Mutating a nanobody against a Sphingobacterium DUF4468 protein

The nanobody covers a patch of beta strands and adjoining loops on the DUF4468 domain-containing protein of Sphingobacterium thalpophilum, where aromatic side chains lie among polar and charged ones. All structures here are predicted, and outcomes come from scoring their interfaces, not from measurement.

Target sequence: MKTLLTSIYFIVFLGFTMQSQAQTKEETIGWLKEKLSNNIMGRHNDPERFTEIRLMSVDEYKIVFVFKFKNYANEMKNMKEVLPISISSIDENGHFKYSDKVCQTTYDGNTKFENMSWLTIAPLEENIRARIEKALKHLTSIRPKIQETF

Starting nanobody: QVQLQESGGGLVQAGGSLRLSCAASGSTSSINAMGWYRQAPGKEREFVAGIPRDWFIEYADSVKGRFTISRDNAKNTVYLQMNSLKPEDTAVYYCAVNTNSGPYSGSLYAKDITYWGQGTQVTVSS

Structure prediction before any mutation:
Amino acid sequence: MKTLLTSIYFIVFLGFTMQSQAQTKEETIGWLKEKLSNNIMGRHNDPERFTEIRLMSVDEYKIVFVFKFKNYANEMKNMKEVLPISISSIDENGHFKYSDKVCQTTYDGNTKFENMSWLTIAPLEENIRARIEKALKHLTSIRPKIQETF
Amino acid sequence: QVQLQESGGGLVQAGGSLRLSCAASGSTSSINAMGWYRQAPGKEREFVAGIPRDWFIEYADSVKGRFTISRDNAKNTVYLQMNSLKPEDTAVYYCAVNTNSGPYSGSLYAKDITYWGQGTQVTVSS
Repeated sequence: MKTLLTSIYFIVFLGFTMQSQAQTKEETIGWLKEKLSNNIMGRHNDPERFTEIRLMSVDEYKIVFVFKFKNYANEMKNMKEVLPISISSIDENGHFKYSDKVCQTTYDGNTKFENMSWLTIAPLEENIRARIEKALKHLTSIRPKIQETF
Repeated sequence: QVQLQESGGGLVQAGGSLRLSCAASGSTSSINAMGWYRQAPGKEREFVAGIPRDWFIEYADSVKGRFTISRDNAKNTVYLQMNSLKPEDTAVYYCAVNTNSGPYSGSLYAKDITYWGQGTQVTVSS
């Protein structure tokens, strides 16, 4: 919304730093919620197989989607995908890509971890894949790091 | 080319068990996914169970809990253990494999199956 653009232009000519301060954590999450809700599809852009895709949440560590999937037996199944914010990239087909197997997919009560998402960013706005990637990397850079425990 | 040989079909009483096998030969390094379809008289061929690449093992709801699919990669063989058989399970069972390359390889949707076995008859009497 306006806050994103306003923050970008309002920052600061006071002193030379500029900064971007860029979008705060909250501003970035808000922008991501809007763009992810409006620009998500199933892989292969197959609306007969992937339906009812809903963004459930975005926070500074993960994104959660739920959706329906029509399986090989043409049975409708409930799906959930948990996408860590700390991506490696958004690839040319719109997949969230990771260096480790941290993308969680739940299918009919069974859970699997992979290094690539099932849902993809649909190319419905100009440069949207690159813009979402940038926002995810920004959020990663400004969030508190998770400390290991013993 | 890939050749598929099913075995293990036959006649069994309701409540009984059978184990189907499908051994692949030929260019087996190209096999990305293996599974089973079946076709009852007067019906369309339907998915039963499968081991796709990079996806969950899948079962049709009608067989879940009764059938177990497994794969021996060293033998390029897929198995279907069928327990608690019902007369509704009577069908010709077909081994199915996907050998496509590219980003959509590994699917077991019927349109993506590249080789089908000859089929093995399973008959479940009441």

Numbering runs sequentially along each chain, not by an antibody scheme. At the start, binder F47, P52, E58, L108 and Y109 gather around target loop residue Y72. Binder W55 and F56 lie against the strands, while binder D61 and K64 form salt bridges with target K77 and D108, respectively. Each mutant is made from the running best, initially the starting nanobody, and compared with it.

1. What does S to T at position 107, in CDR3, do? Result: The mutant is superior by the score and becomes the running best, so the mutation carries forward. Serine only grazes target Y72, whereas threonine rests against it, plausibly helped by its extra methyl group. Nearby, binder Y104 gains a backbone hydrogen bond to target N45, and binder Y109 trades a hydrogen bond to the target K70 backbone for packing and a hydrogen bond with target D46.

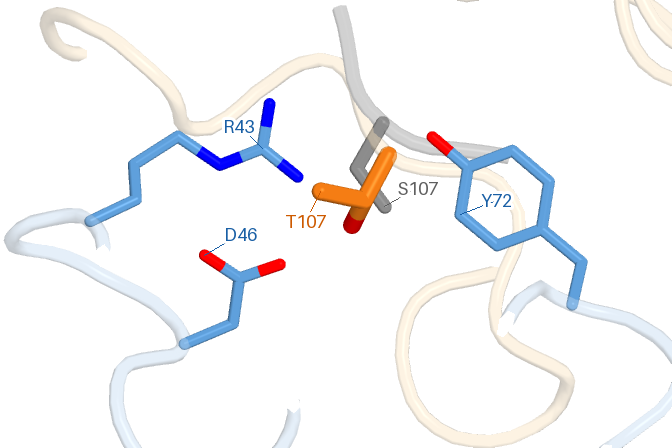
S to T at position 107, with the old side chain gray, the new one orange, and target R43, D46 and Y72 blue. In every panel, a dashed line is a polar contact in that particular model; the text goes by what most predictions agree on, which may be fewer bonds.

2. How does L to V at position 108, next along CDR3, fare? Result: It is far inferior by the score. Leucine leans on target Y72, but the valine mutant cannot be placed reliably on the target. The shorter side chain may fail to reach the ring, though there are no dependable contacts to confirm this.

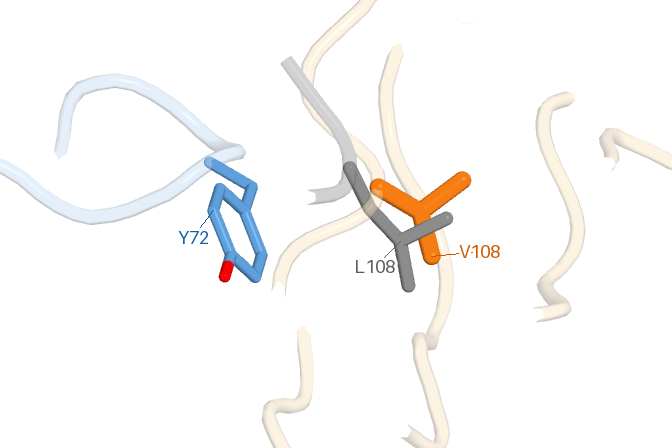
L to V at position 108, overlaid on the earlier pose beside target Y72.

3. What follows from Y to F at position 109, also in CDR3? Result: By the score, this mutant is inferior. Phenylalanine still meets target R49 and Y72 and adds F69 and N71, but loses tyrosine's hydrogen bond and packing with target D46. The missing hydroxyl may be responsible, although contacts also shift at binder W55 and F56.

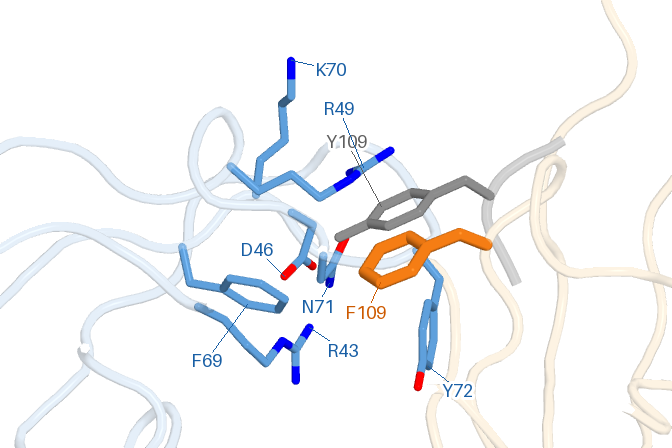
Y to F at position 109, among target residues including D46, R49, F69, N71 and Y72.

4. What happens with F to P at position 56, in CDR2? Result: The mutant proves far inferior by the score. Phenylalanine spreads across target strand residues T105, Y107, N110 and K112; with proline, no trustworthy binding arrangement emerges. Proline removes a broad aromatic surface and constrains the backbone, and either could contribute.

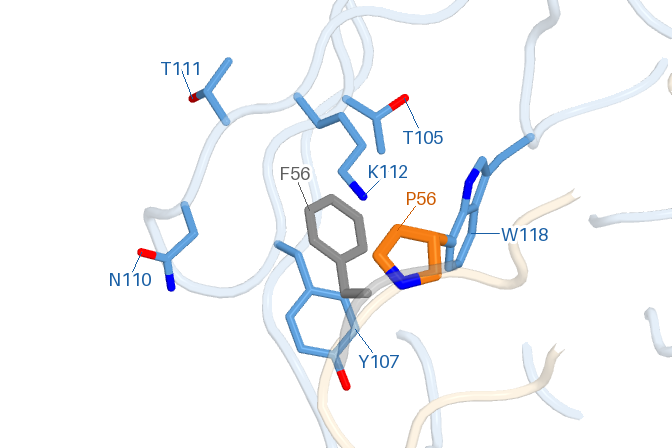
F to P at position 56, with target residues including T105, Y107, N110 and K112.

5. Where does E to K at position 58, in CDR2, leave the design? Result: Far inferior by the score. Glutamate lies against target Y72 and Y107 and hydrogen-bonds to the latter, while the lysine mutant's placement is uncertain. A longer, positively charged side chain may fit poorly beside these tyrosines.

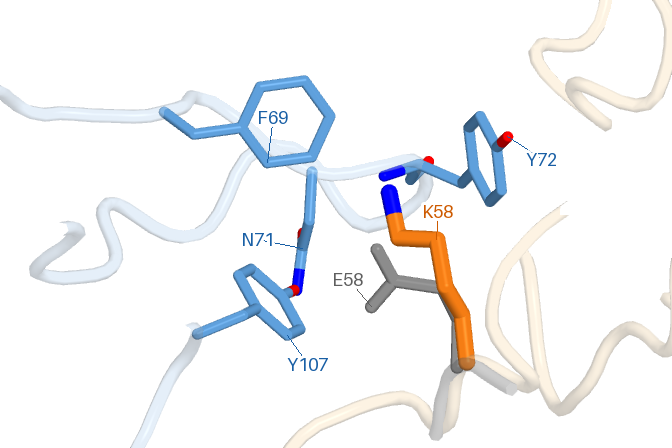
E to K at position 58, overlaid on the earlier pose with target F69, N71, Y72 and Y107.

6. What about E to G at position 58? Result: This mutant is inferior by the score. Glycine has no side chain to reach the two target tyrosines and holds no lasting contact. Binder W55 also slips from target F69 and M79, suggesting that filling position 58 helps seat the rest of CDR2.

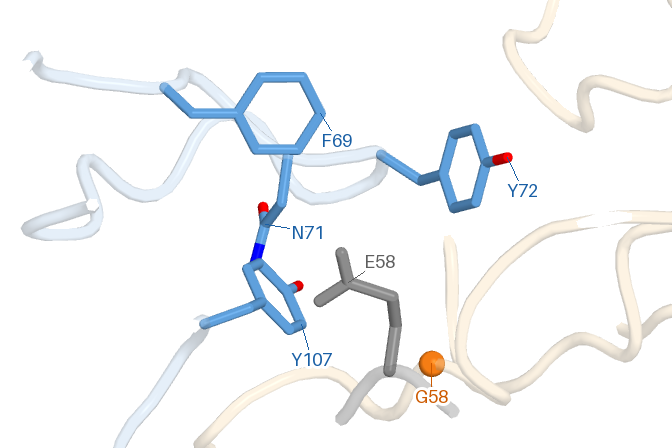
E to G at position 58, with target F69, N71, Y72 and Y107.

7. How does S to N at position 105, in CDR3, compare? Result: It comes out inferior by the score. Serine brushes target N45, whereas asparagine finds no stable partner. Backbone hydrogen bonds from binder W55 to target K112 and from binder Y104 to target N45 disappear, so the larger residue may act by unsettling the loops.

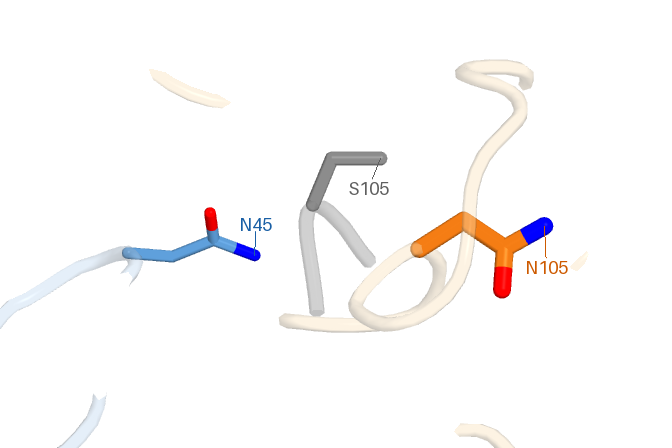
S to N at position 105, beside target N45.

8. What is the effect of Y to D at position 104, in CDR3? Result: The running best remains superior by the score. Tyrosine touches target R43, N45, H95, M116 and W118, with a backbone hydrogen bond to N45. Aspartate sustains none of this, probably because a small charged group cannot cover the surface that a ring does.

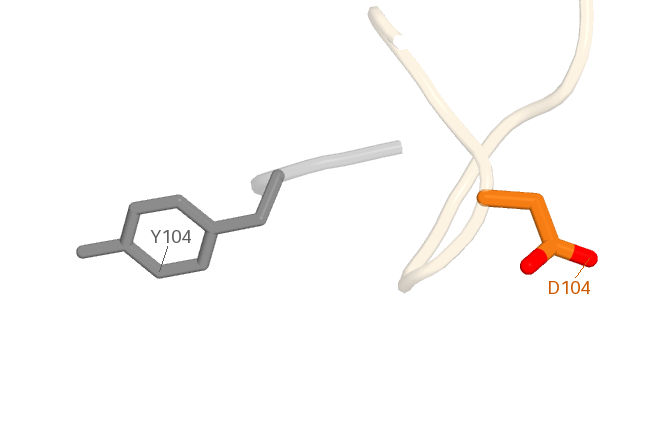
Y to D at position 104, with the old binder overlaid on the new pose and no target residue near enough to draw.

9. What comes of D to E at position 54, in CDR2? Result: The score marks it as inferior. Aspartate skims target R43, K112 and W118, while glutamate makes no persistent contact despite having the same charge. Binder W55 loses target F69 and M79, and binder K64 loses its salt bridge, so the extra length may shift how the nanobody sits.

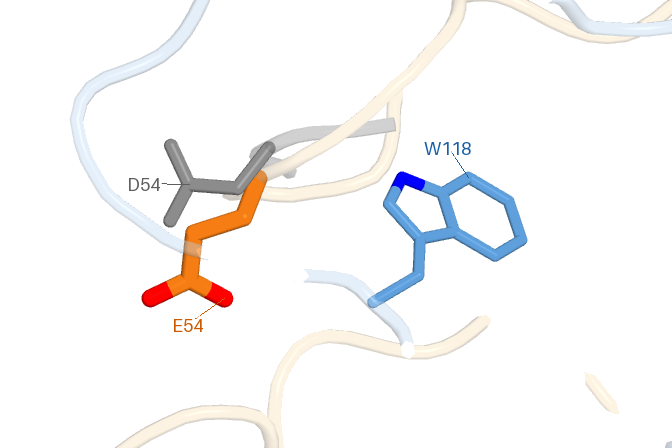
D to E at position 54, beside target W118.

10. How does the design respond to L to I at position 108? Result: By the score it is far inferior. Leucine's contact with target Y72 gives way to a complex that cannot be modelled with confidence. Isoleucine matches leucine in size but, like valine, branches next to the backbone, which suggests that shape matters here.

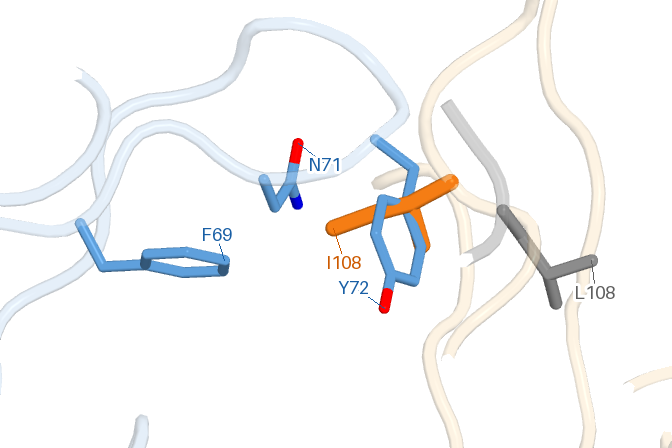
L to I at position 108, overlaid on the earlier pose with target F69, N71 and Y72.

11. What does W to S at position 55, in CDR2, bring? Result: A mutant that is inferior by the score. Tryptophan nestles among target R43, F50, F69, Y72, M79 and W118. Serine keeps only the backbone hydrogen bond to target K112 and presumably leaves this largely hydrophobic patch unfilled.

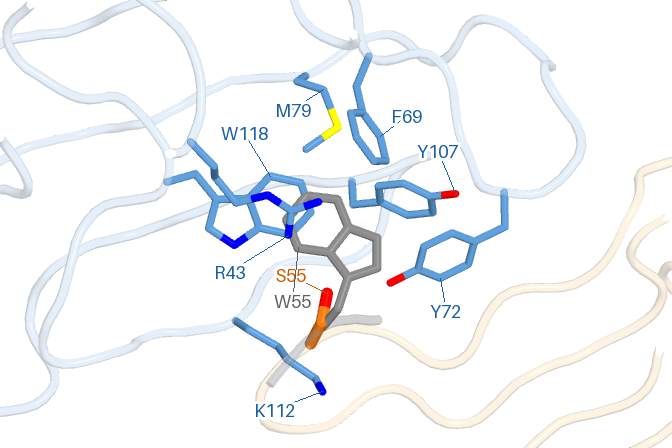
W to S at position 55, with target residues including F69, M79, K112 and W118.

12. And W to I at position 55? Result: This one is far inferior by the score. Of tryptophan's partners, isoleucine retains target Y72 and W118, but the bond to target K112 goes, as do CDR3 hydrogen bonds to target N45 and D46. Those wider losses may explain why it costs more than serine despite keeping some packing.

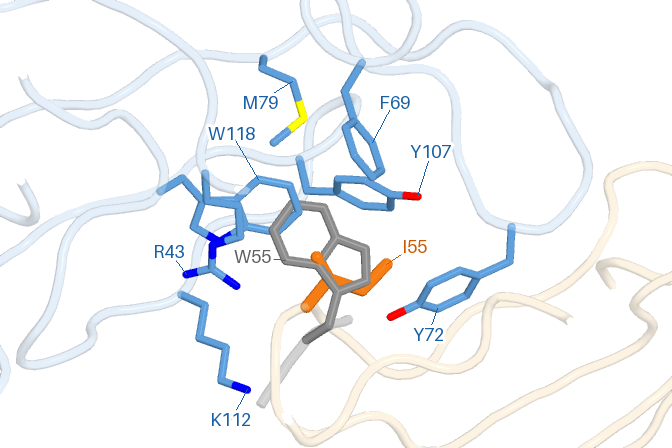
W to I at position 55, with target residues including Y72, M79, K112 and W118.

13. How does E to I at position 58 turn out? Result: It is superior by the score and joins binder T107 in the running best. Isoleucine gives up the hydrogen bond to target Y107 but stays against both target tyrosines and adds target N71, while binder W55 gains target T105. Taken with lysine and glycine, this suggests that the site prefers compact nonpolar bulk.

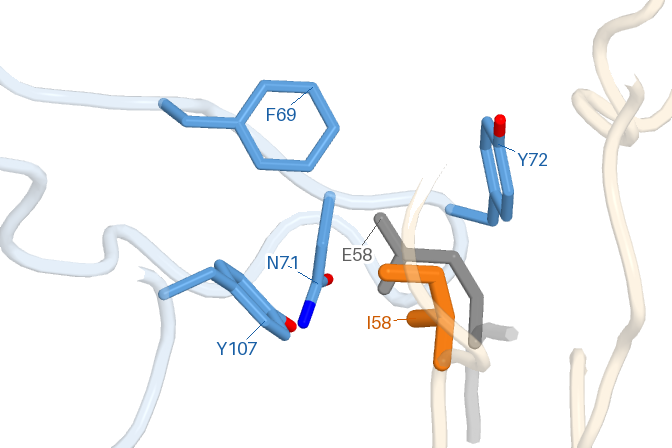
E to I at position 58, with target F69, N71, Y72 and Y107.

14. What happens with F to L at position 56? Result: The mutant is inferior by the score. Phenylalanine now spans target T105, T106, Y107, N110, T111 and K112, of which leucine reaches only Y107 and K112. Binder W55 also loses target M79. A flat ring seems to cover these strands better than a branched chain.

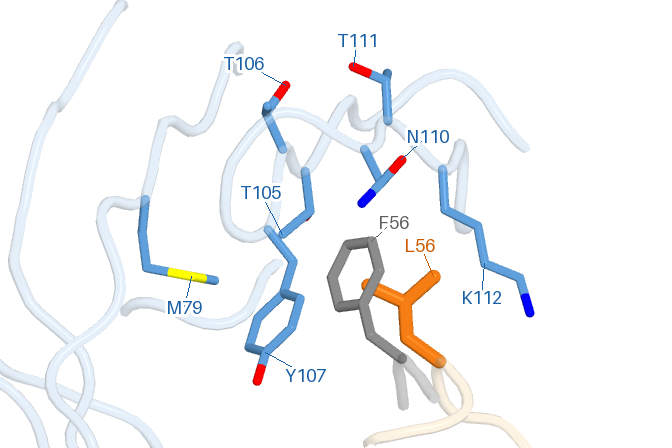
F to L at position 56, with target residues including M79, T105, Y107 and K112.

15. How does L to W at position 108 fare? Result: The score puts it as far inferior. Leucine sits against target Y72, but the tryptophan mutant has no dependable pose to inspect. Crowding is a plausible cause, and together with valine and isoleucine it points to a narrow shape requirement.

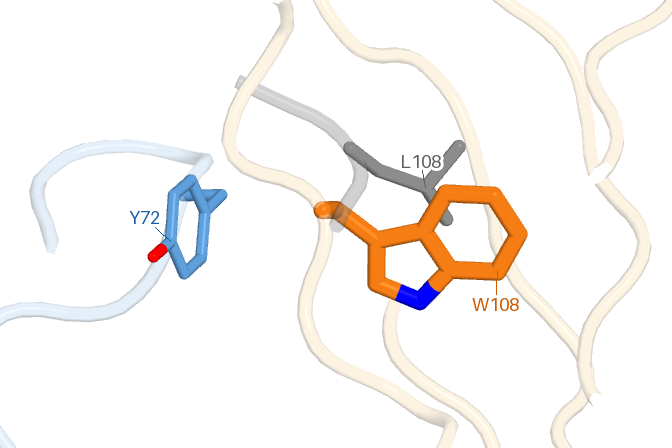
L to W at position 108, overlaid on the earlier pose beside target Y72.

16. What does Y to E at position 109 do? Result: It leaves the design inferior by the score. Glutamate keeps tyrosine's contacts with target R49 and Y72 and forms a salt bridge with R49, but it also sits near the negatively charged target E48. Binder P52 loses touch with target Y72. Repulsion and the loss of the ring may outweigh the new bridge.

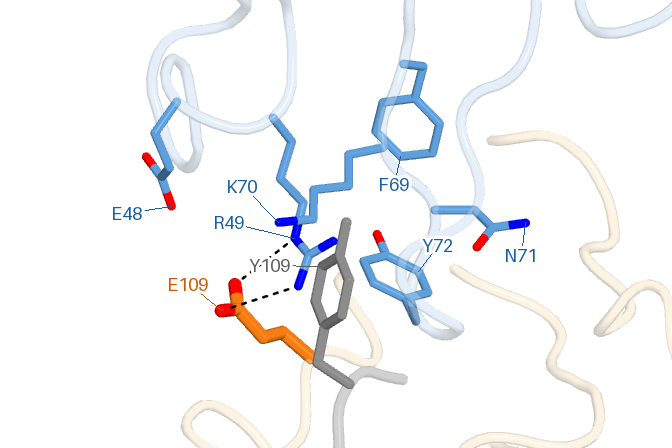
Y to E at position 109, with target residues including E48, R49 and Y72.

The overall best design carries S to T at position 107 and E to I at position 58. It is far superior to the start by the score, and its interface is predicted with confidence.

Final nanobody: QVQLQESGGGLVQAGGSLRLSCAASGSTSSINAMGWYRQAPGKEREFVAGIPRDWFIIYADSVKGRFTISRDNAKNTVYLQMNSLKPEDTAVYYCAVNTNSGPYSGTLYAKDITYWGQGTQVTVSS

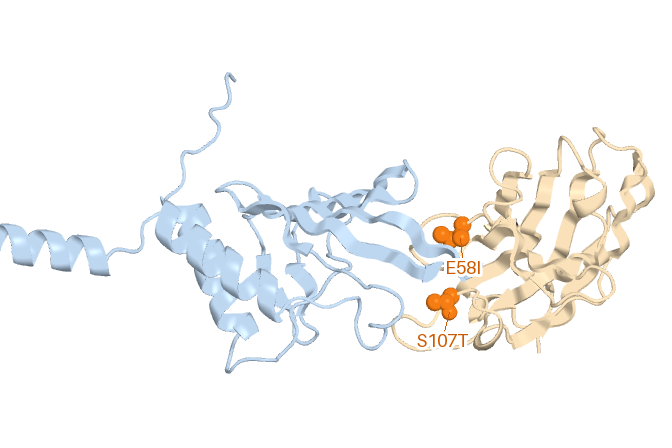
The whole final complex, with the target pale blue, the binder pale orange, and the side chains that differ from the start as orange spheres.

The predictions favor a binder that surrounds target Y72 with closely fitting side chains: isoleucine at position 58, threonine at 107, leucine at 108 and tyrosine at 109. They also favor binder aromatics on the surrounding surface, with W55 against target M79 and W118, F56 across the strands around target Y107, and Y104 against target R43 and H95. Binder F47 and P52 add packing on target Y72, and binder D61 and K64 supply salt bridges, though no mutant tests these positions.

Predicted binding suffers when those favored aromatics become smaller residues, when binder Y109 loses its hydroxyl, when L108 changes shape, or when position 58 holds glycine or lysine. The predictions also argue against enlarging binder D54 to glutamate or S105 to asparagine, lightly as those residues touch the target. On this surface, a close fit appears to count for more than hydrophobicity alone or an added salt bridge.